# Substitutions in a minibinder against a bacterial Clan AA aspartic protease

Target sequence: MGHIFANIELSNPRKPELRPLAVTALADTGALMLCLPEDIALQLDLQTESLREVTVADGRSMTVPYVGPVKASFENRMCFVGTLLMGDEVLLGAVPMQDMDLQLSPGHQRVTVNPNSPNIPHARVKKNINQHSE

Starting minibinder: QERRISEEEEERMLRMFEALIDLVREMGADVDEAERVADEYAEEAGFDREDFNAYWSAFERYLRELQ

This is the structural model for those sequences.
């Protein structure tokens, strides 16, 4: 069994009065997006933003709702992502894993926070910091 | 090492994000205009700069997905 799971917390930032939902997600870097079953999206009262076409593993296309935003968190990390309504389990894809700087630990079959990286290091293009004239 | 804001500050930031979604989706603003609005809110609200930058970076990606 090569399946690796993570316990994450999901919430709807547009509805902070709703309780965050703790879920067990399948960590799957072969998937790009966060994917949610319909019942999870209903519990979070997520809004459909658009429809997206996705290609499944056998090459077929299907159209699924793209809903959000979802705040996802794992340990001391968080991200805001749109998510696809598809499937019957929560999939933690590459985008949310990259956003939270998470990695798969093959030796322990679990998800961990990257110990060498700050929270959001690559978004440091600041209008004040890099444009100072002397 | 702890990159946490208070629940109160997070809620204030999330309400700003709700307004920015409306600005982009319903009023036709682009993400650069939303960033200028977010900067104004952050300065007026007194958010910690590092916390605001972390949240904005994560949220900006979502706004670009809406376009």
């Amino acid at each position: 069994m090569g399946h690796i799971f993570a316990n994450i917390e999901l919430s709807n930032p547009r509805k902070p009065e709703l309780r965050p939902l703790a879920v067990t997600a399948l960590a799957d870097t072969g998937a790009l997006m966060l994917c949610l079953p319909e019942d999870i999206a209903l519990q979070l009262d997520l809004q459909t933003e658009s429809l997206r076409e996705v290609t499944v593993a056998d090459g077929r296309s299907m159209t699924v709702p793209y809903v959000g935003p979802v705040k996802a968190s794992f340990e001391n990390r968080m991200c805001f992502v749109g998510t696809l309504l598809m499937g019957d389990e929560v999939l933690l894809g590459a985008v949310p894993m990259q956003d939270m700087d998470l990695q798969l630990s093959p030796g322990h079959q679990r998800v961990t926070v990257n110990p060498n990286s700050p929270n959001i290091p690559h978004a440091r293009v600041k209008k004040n910091i890099n444009q100072h004239s002397e | 090492q702890e990159r946490r804001i208070s629940e109160e500050e997070e809620e204030r930031m999330l309400r700003m994000f709700e307004a920015l979604i409306d600005l982009v989706r319903e009023m036709g603003a682009d993400v650069d205009e939303a960033e200028r609005v977010a900067d104004e809110y952050a300065e007026e609200a007194g958010f910690d700069r590092e916390d605001f930058n972390a949240y904005w970076s994560a949220f900006e990606r979502y706004l670009r997905e809406l376009q």

Every structure here was predicted, and every binding outcome was computed from those structures rather than measured.

## Step 1: A54R and E65R

Both substitutions lay in the binder's helix 3, where the old residues had no assignable contacts because the starting design could not be placed reliably on the target. The variant was predicted to bind far more tightly and became the working design. R65 formed a salt bridge with target D99, while R54 only grazed target M78. Replacing a negative charge with a positive one near D99 plausibly helped, though neither substitution was tested alone.

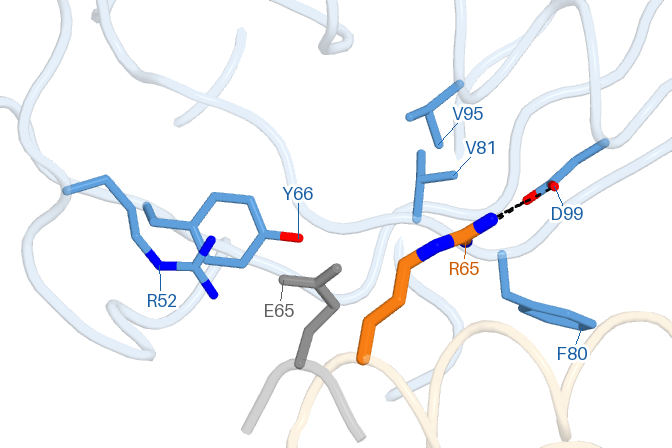
E65R near target V95 and D99, with the old side chain gray, the new one orange and target residues blue. These views use one predicted model apiece and draw its polar contacts as dashes; only those that persist from model to model count as bonds in the text.

## Step 2: F52K and A58F

In helix 3, F52 had no consistent target contact, while A58 rested against target M78 and F80. Predicted binding was far weaker, and the pair was dropped. The model no longer settled on a binding arrangement. Phenylalanine may have crowded position 58, or lysine may have disturbed the binder's own packing.

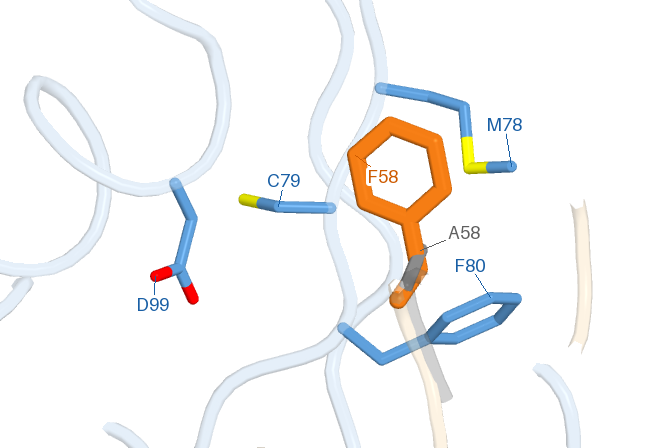
A58F overlaid on the earlier pose, near target M78, C79 and F80.

## Step 3: A58V and Y62T

A58 again changed, now alongside Y62, which hydrogen-bonded to target E49 and packed against target P69, F80 and V81. The variant's modelled binding fell far below the working design's, and no dependable pose remained. Threonine probably could not replace tyrosine's reach or surface, and both new residues are β-branched, which helices tend to disfavor.

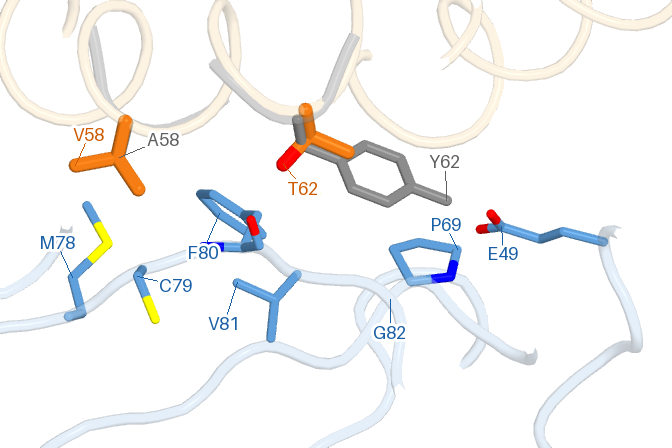
Y62T and A58V overlaid on the earlier pose, near target E49, P69, M78 and F80.

## Step 4: Y62L

This step replaced Y62 alone, with its hydrogen bond and three packing partners. The change sharply decreased predicted affinity and left the binder's placement uncertain. Leucine is hydrophobic and suits helices, so the loss suggests that this site needed tyrosine's ring, its hydroxyl, or both.

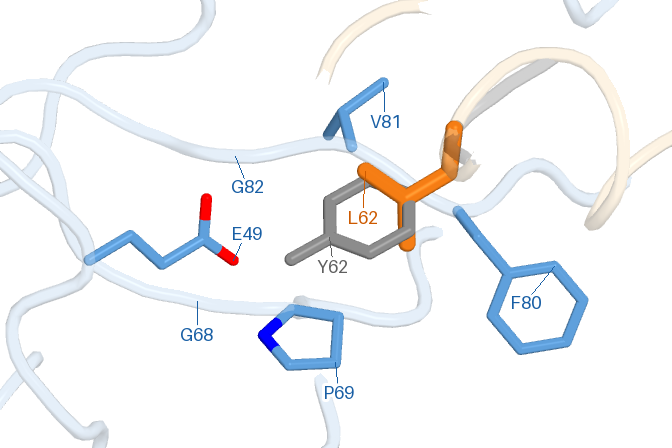
Y62L overlaid on the earlier pose, near target E49, P69, F80 and V81.

## Step 5: R61Y

R61, in helix 3, formed a salt bridge with target D99. Tyrosine here greatly reduced computed binding, giving no reliable complex, and was discarded. The lost charge pair may have mattered, or the bulky ring may have fitted poorly.

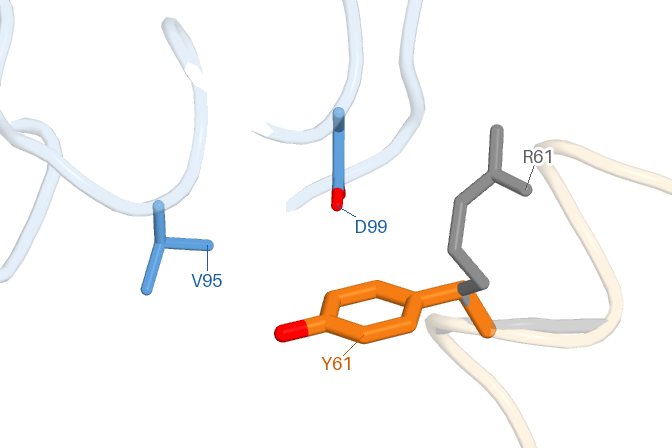
R61Y overlaid on the earlier pose, near target V95 and D99.

## Step 6: F52L

F52, which made no lasting contact with the target, was now changed alone. The variant was predicted to bind far less tightly, and its pose was unresolved. Interface contacts do not explain this; the ring may have supported the binder's fold. Losing F52 could therefore also account for step 2.

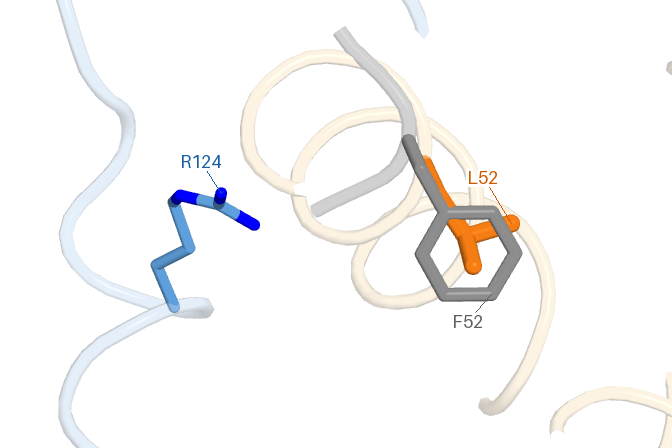
F52L with target R124.

## Step 7: E18A

E18, in helix 1, lay against target R14. The alanine variant was predicted to be a much tighter binder and became the working design. A18 still packed against R14, so the contacts leave the gain unexplained. Glutamate beside arginine looks attractive, but no salt bridge had been modelled; alanine may have stabilized the helix or allowed a closer fit.

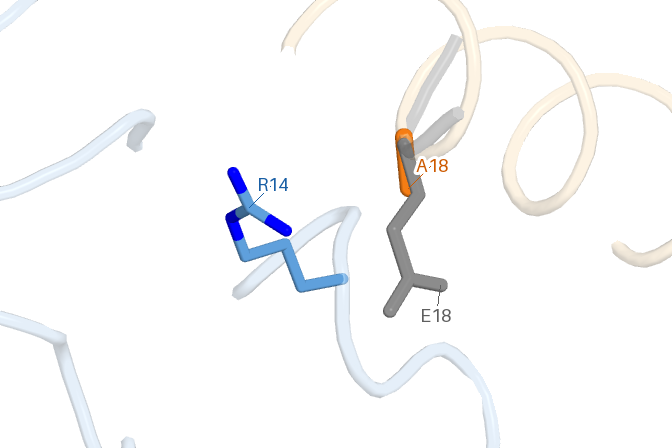
E18A beside target R14.

## Step 8: E11Q and S57A

E11, in helix 1, packed against target P16, while S57, in helix 3, had no regular target partner. The variant's predicted binding roughly matched the working design's, and neither substitution was kept. Q11 retained the P16 contact and A57 gained none, suggesting that packing against this proline did not require a charge.

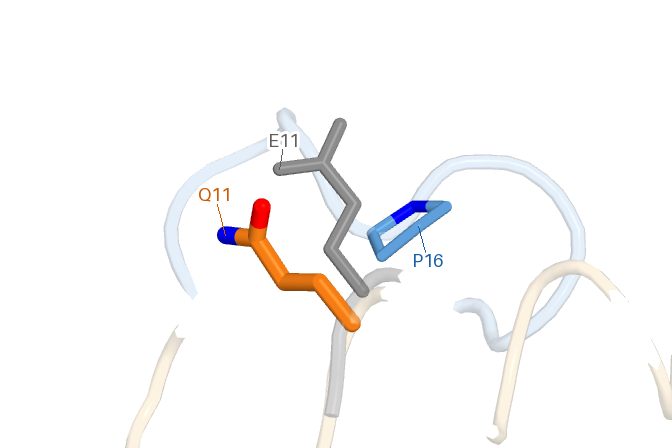
E11Q beside target P16.

## Step 9: F59Y

F59, in helix 3, packed against target F80. Adding a hydroxyl to its ring caused a large drop in predicted affinity, with no trustworthy pose. The site probably favored a wholly nonpolar ring, since burying a polar group without a hydrogen-bond partner is costly.

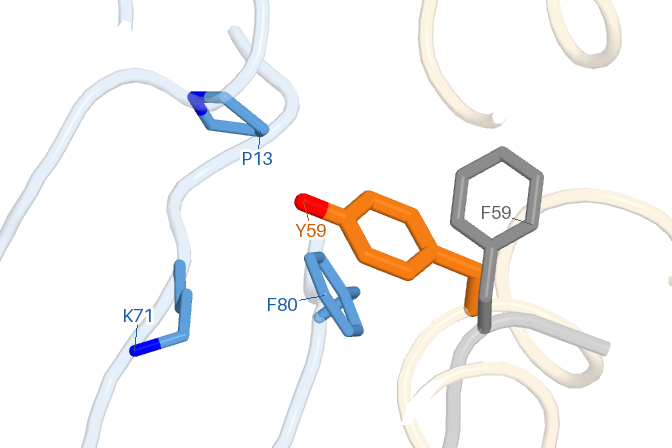
F59Y overlaid on the earlier pose, near target P13, K71 and F80.

## Step 10: A19E

A19, in helix 1, had no persistent target contact. Glutamate left computed binding essentially unaltered and was not adopted. E19 found no partner either, probably because this position pointed away from the target.

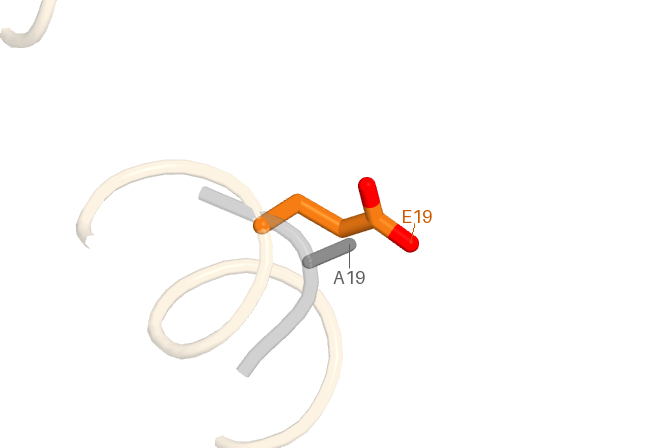
A19E, with no target residue close enough to draw.

## Step 11: I21E and Y62I

I21, in helix 1, packed against target R14 and P69, sharing the proline with binder Y62. The double variant was predicted to bind far less tightly and could not be positioned with confidence. Isoleucine lacks tyrosine's ring and hydroxyl, so losing Y62 might have sufficed, as in step 4. The cost of a charge at position 21 remained unknown.

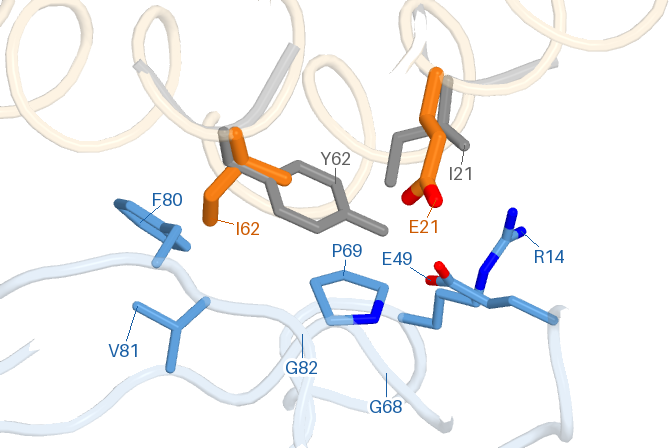
Y62I and I21E overlaid on the earlier pose, near target R14, E49, P69 and F80.

## Step 12: R54Y and R65L

R54 only brushed target M78, whereas R65 paired with target D99. The variant was expected to be a much looser binder and was set aside. The pose shifted: Y54 hydrogen-bonded to the backbone of target M78 and packed against M78 and I120, while L65 made only glancing contact with target R52 and Y66. The new contacts apparently did not compensate for the lost salt bridge or the displacement, though the two substitutions could not be judged separately.

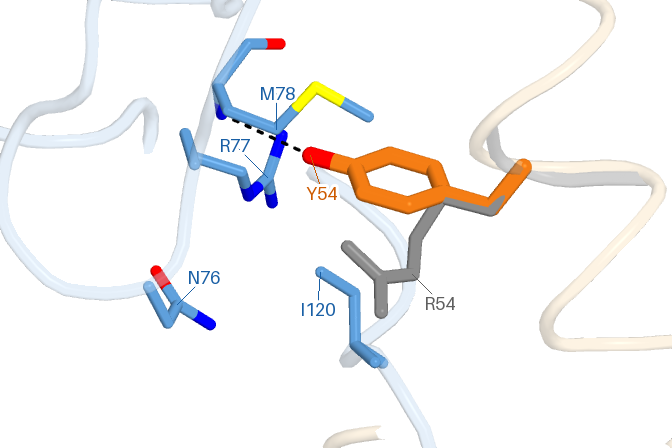
R54Y with the old binder overlaid on the new pose, near target M78 and I120.

## Step 13: Y41R

Y41, in helix 2, did not consistently touch the target. The variant's modelled binding was on par with the working design's, so tyrosine stayed. R41 also lacked a steady partner, which probably explains the tolerance. Binder F17 lost its packing against target F80 without evident cost.

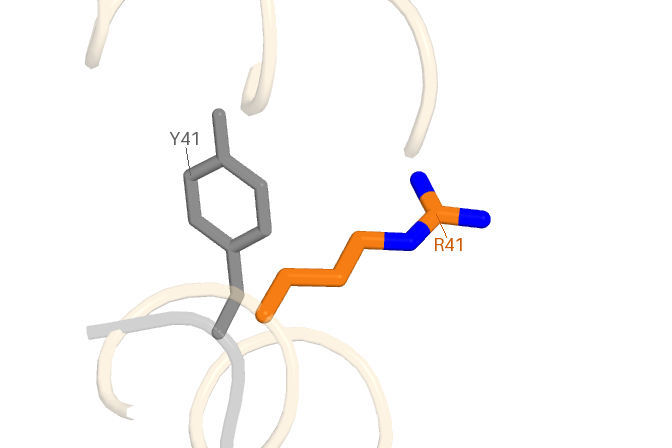
Y41R, with no target residue close enough to draw.

## Step 14: R61Q

In the current working design, R61 only skimmed target D99 and H122. Glutamine did not appreciably alter predicted affinity and was not kept. Q61 made the same marginal contacts, so the charge seemed dispensable. Tyrosine's failure in step 5 may thus have reflected its shape, although that test preceded E18A and R61 then had a salt bridge.

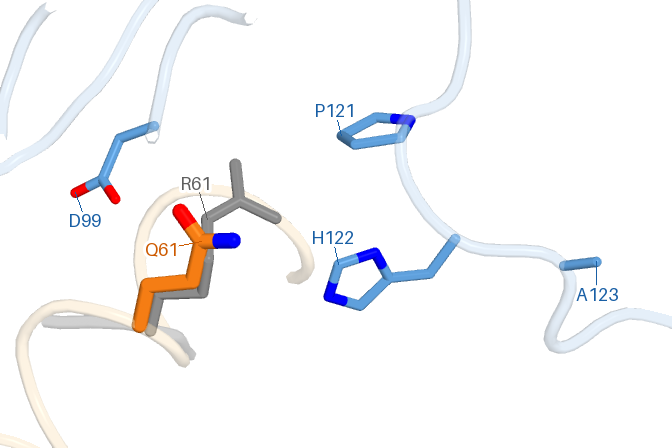
Q61 replacing R61, near target D99 and H122.

## Step 15: F59H

F59, the partner of target F80, was this time replaced by a smaller ring. Histidine greatly reduced predicted binding, and no clear pose emerged. Like tyrosine, it brought polarity to a site that appeared to favor nonpolar packing.

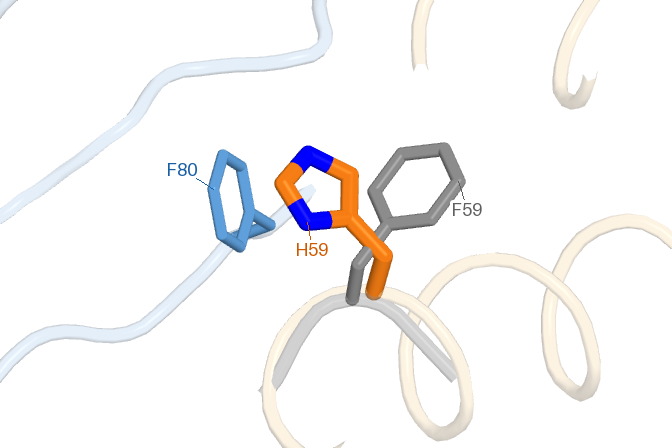
F59H overlaid on the earlier pose, near target F80.

## Step 16: E2L

E2, in the binder's N-terminal loop, lightly touched target N76. The variant was predicted to bind about as tightly as the working design and was not retained. L2 packed against target N119, but a contact from a probably flexible tail seemed to add little.

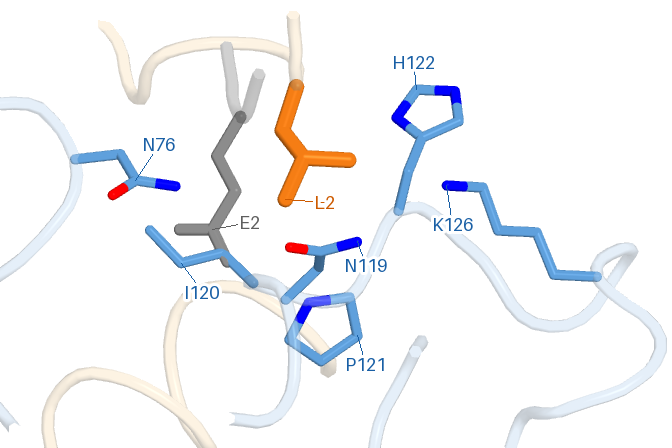
E2L near target N76 and N119.

## The final design

The best design came from step 7 and carried E18A, A54R and E65R. It had a confidently modelled interface and was predicted to bind far more tightly than the start.

Final sequence: QERRISEEEEERMLRMFAALIDLVREMGADVDEAERVADEYAEEAGFDREDFNRYWSAFERYLRRLQ

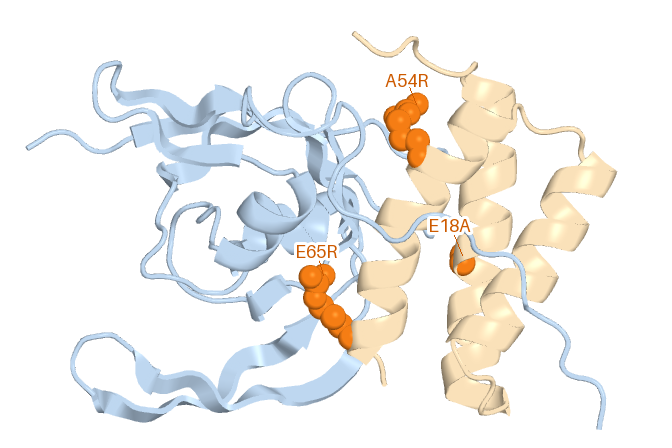
The final complex, with the target pale blue, the binder pale orange and side chains that differ from the start as orange spheres.

## What the predictions favor

The predictions favor a hydrophobic patch over target F80, built from binder L14, F17, A58, F59 and Y62. The firmest preferences were phenylalanine at 59, where more polar rings failed, and tyrosine at 62, which also reached target E49. Binder I21 and Y55 extended the packing to target P69 and M78. Alanine is the cautious choice at 58, although larger residues were tried only in pairs.

Around this patch, the models favor alanine over glutamate at 18, against target R14, and probably arginine at 65, opposite target D99. Binder E10, R15, D22 and D39 formed salt bridges with target K71, E17, R14 and K126, respectively, but their importance was untested. Binder positions 2, 11, 19, 41 and 57 tolerated the substitutions tried, and 61 accepted glutamine.

The changes to avoid are added polarity at 59, non-aromatic residues at 62, tyrosine at 61, and replacement of F52, which mattered in the predictions despite having no steady target contact.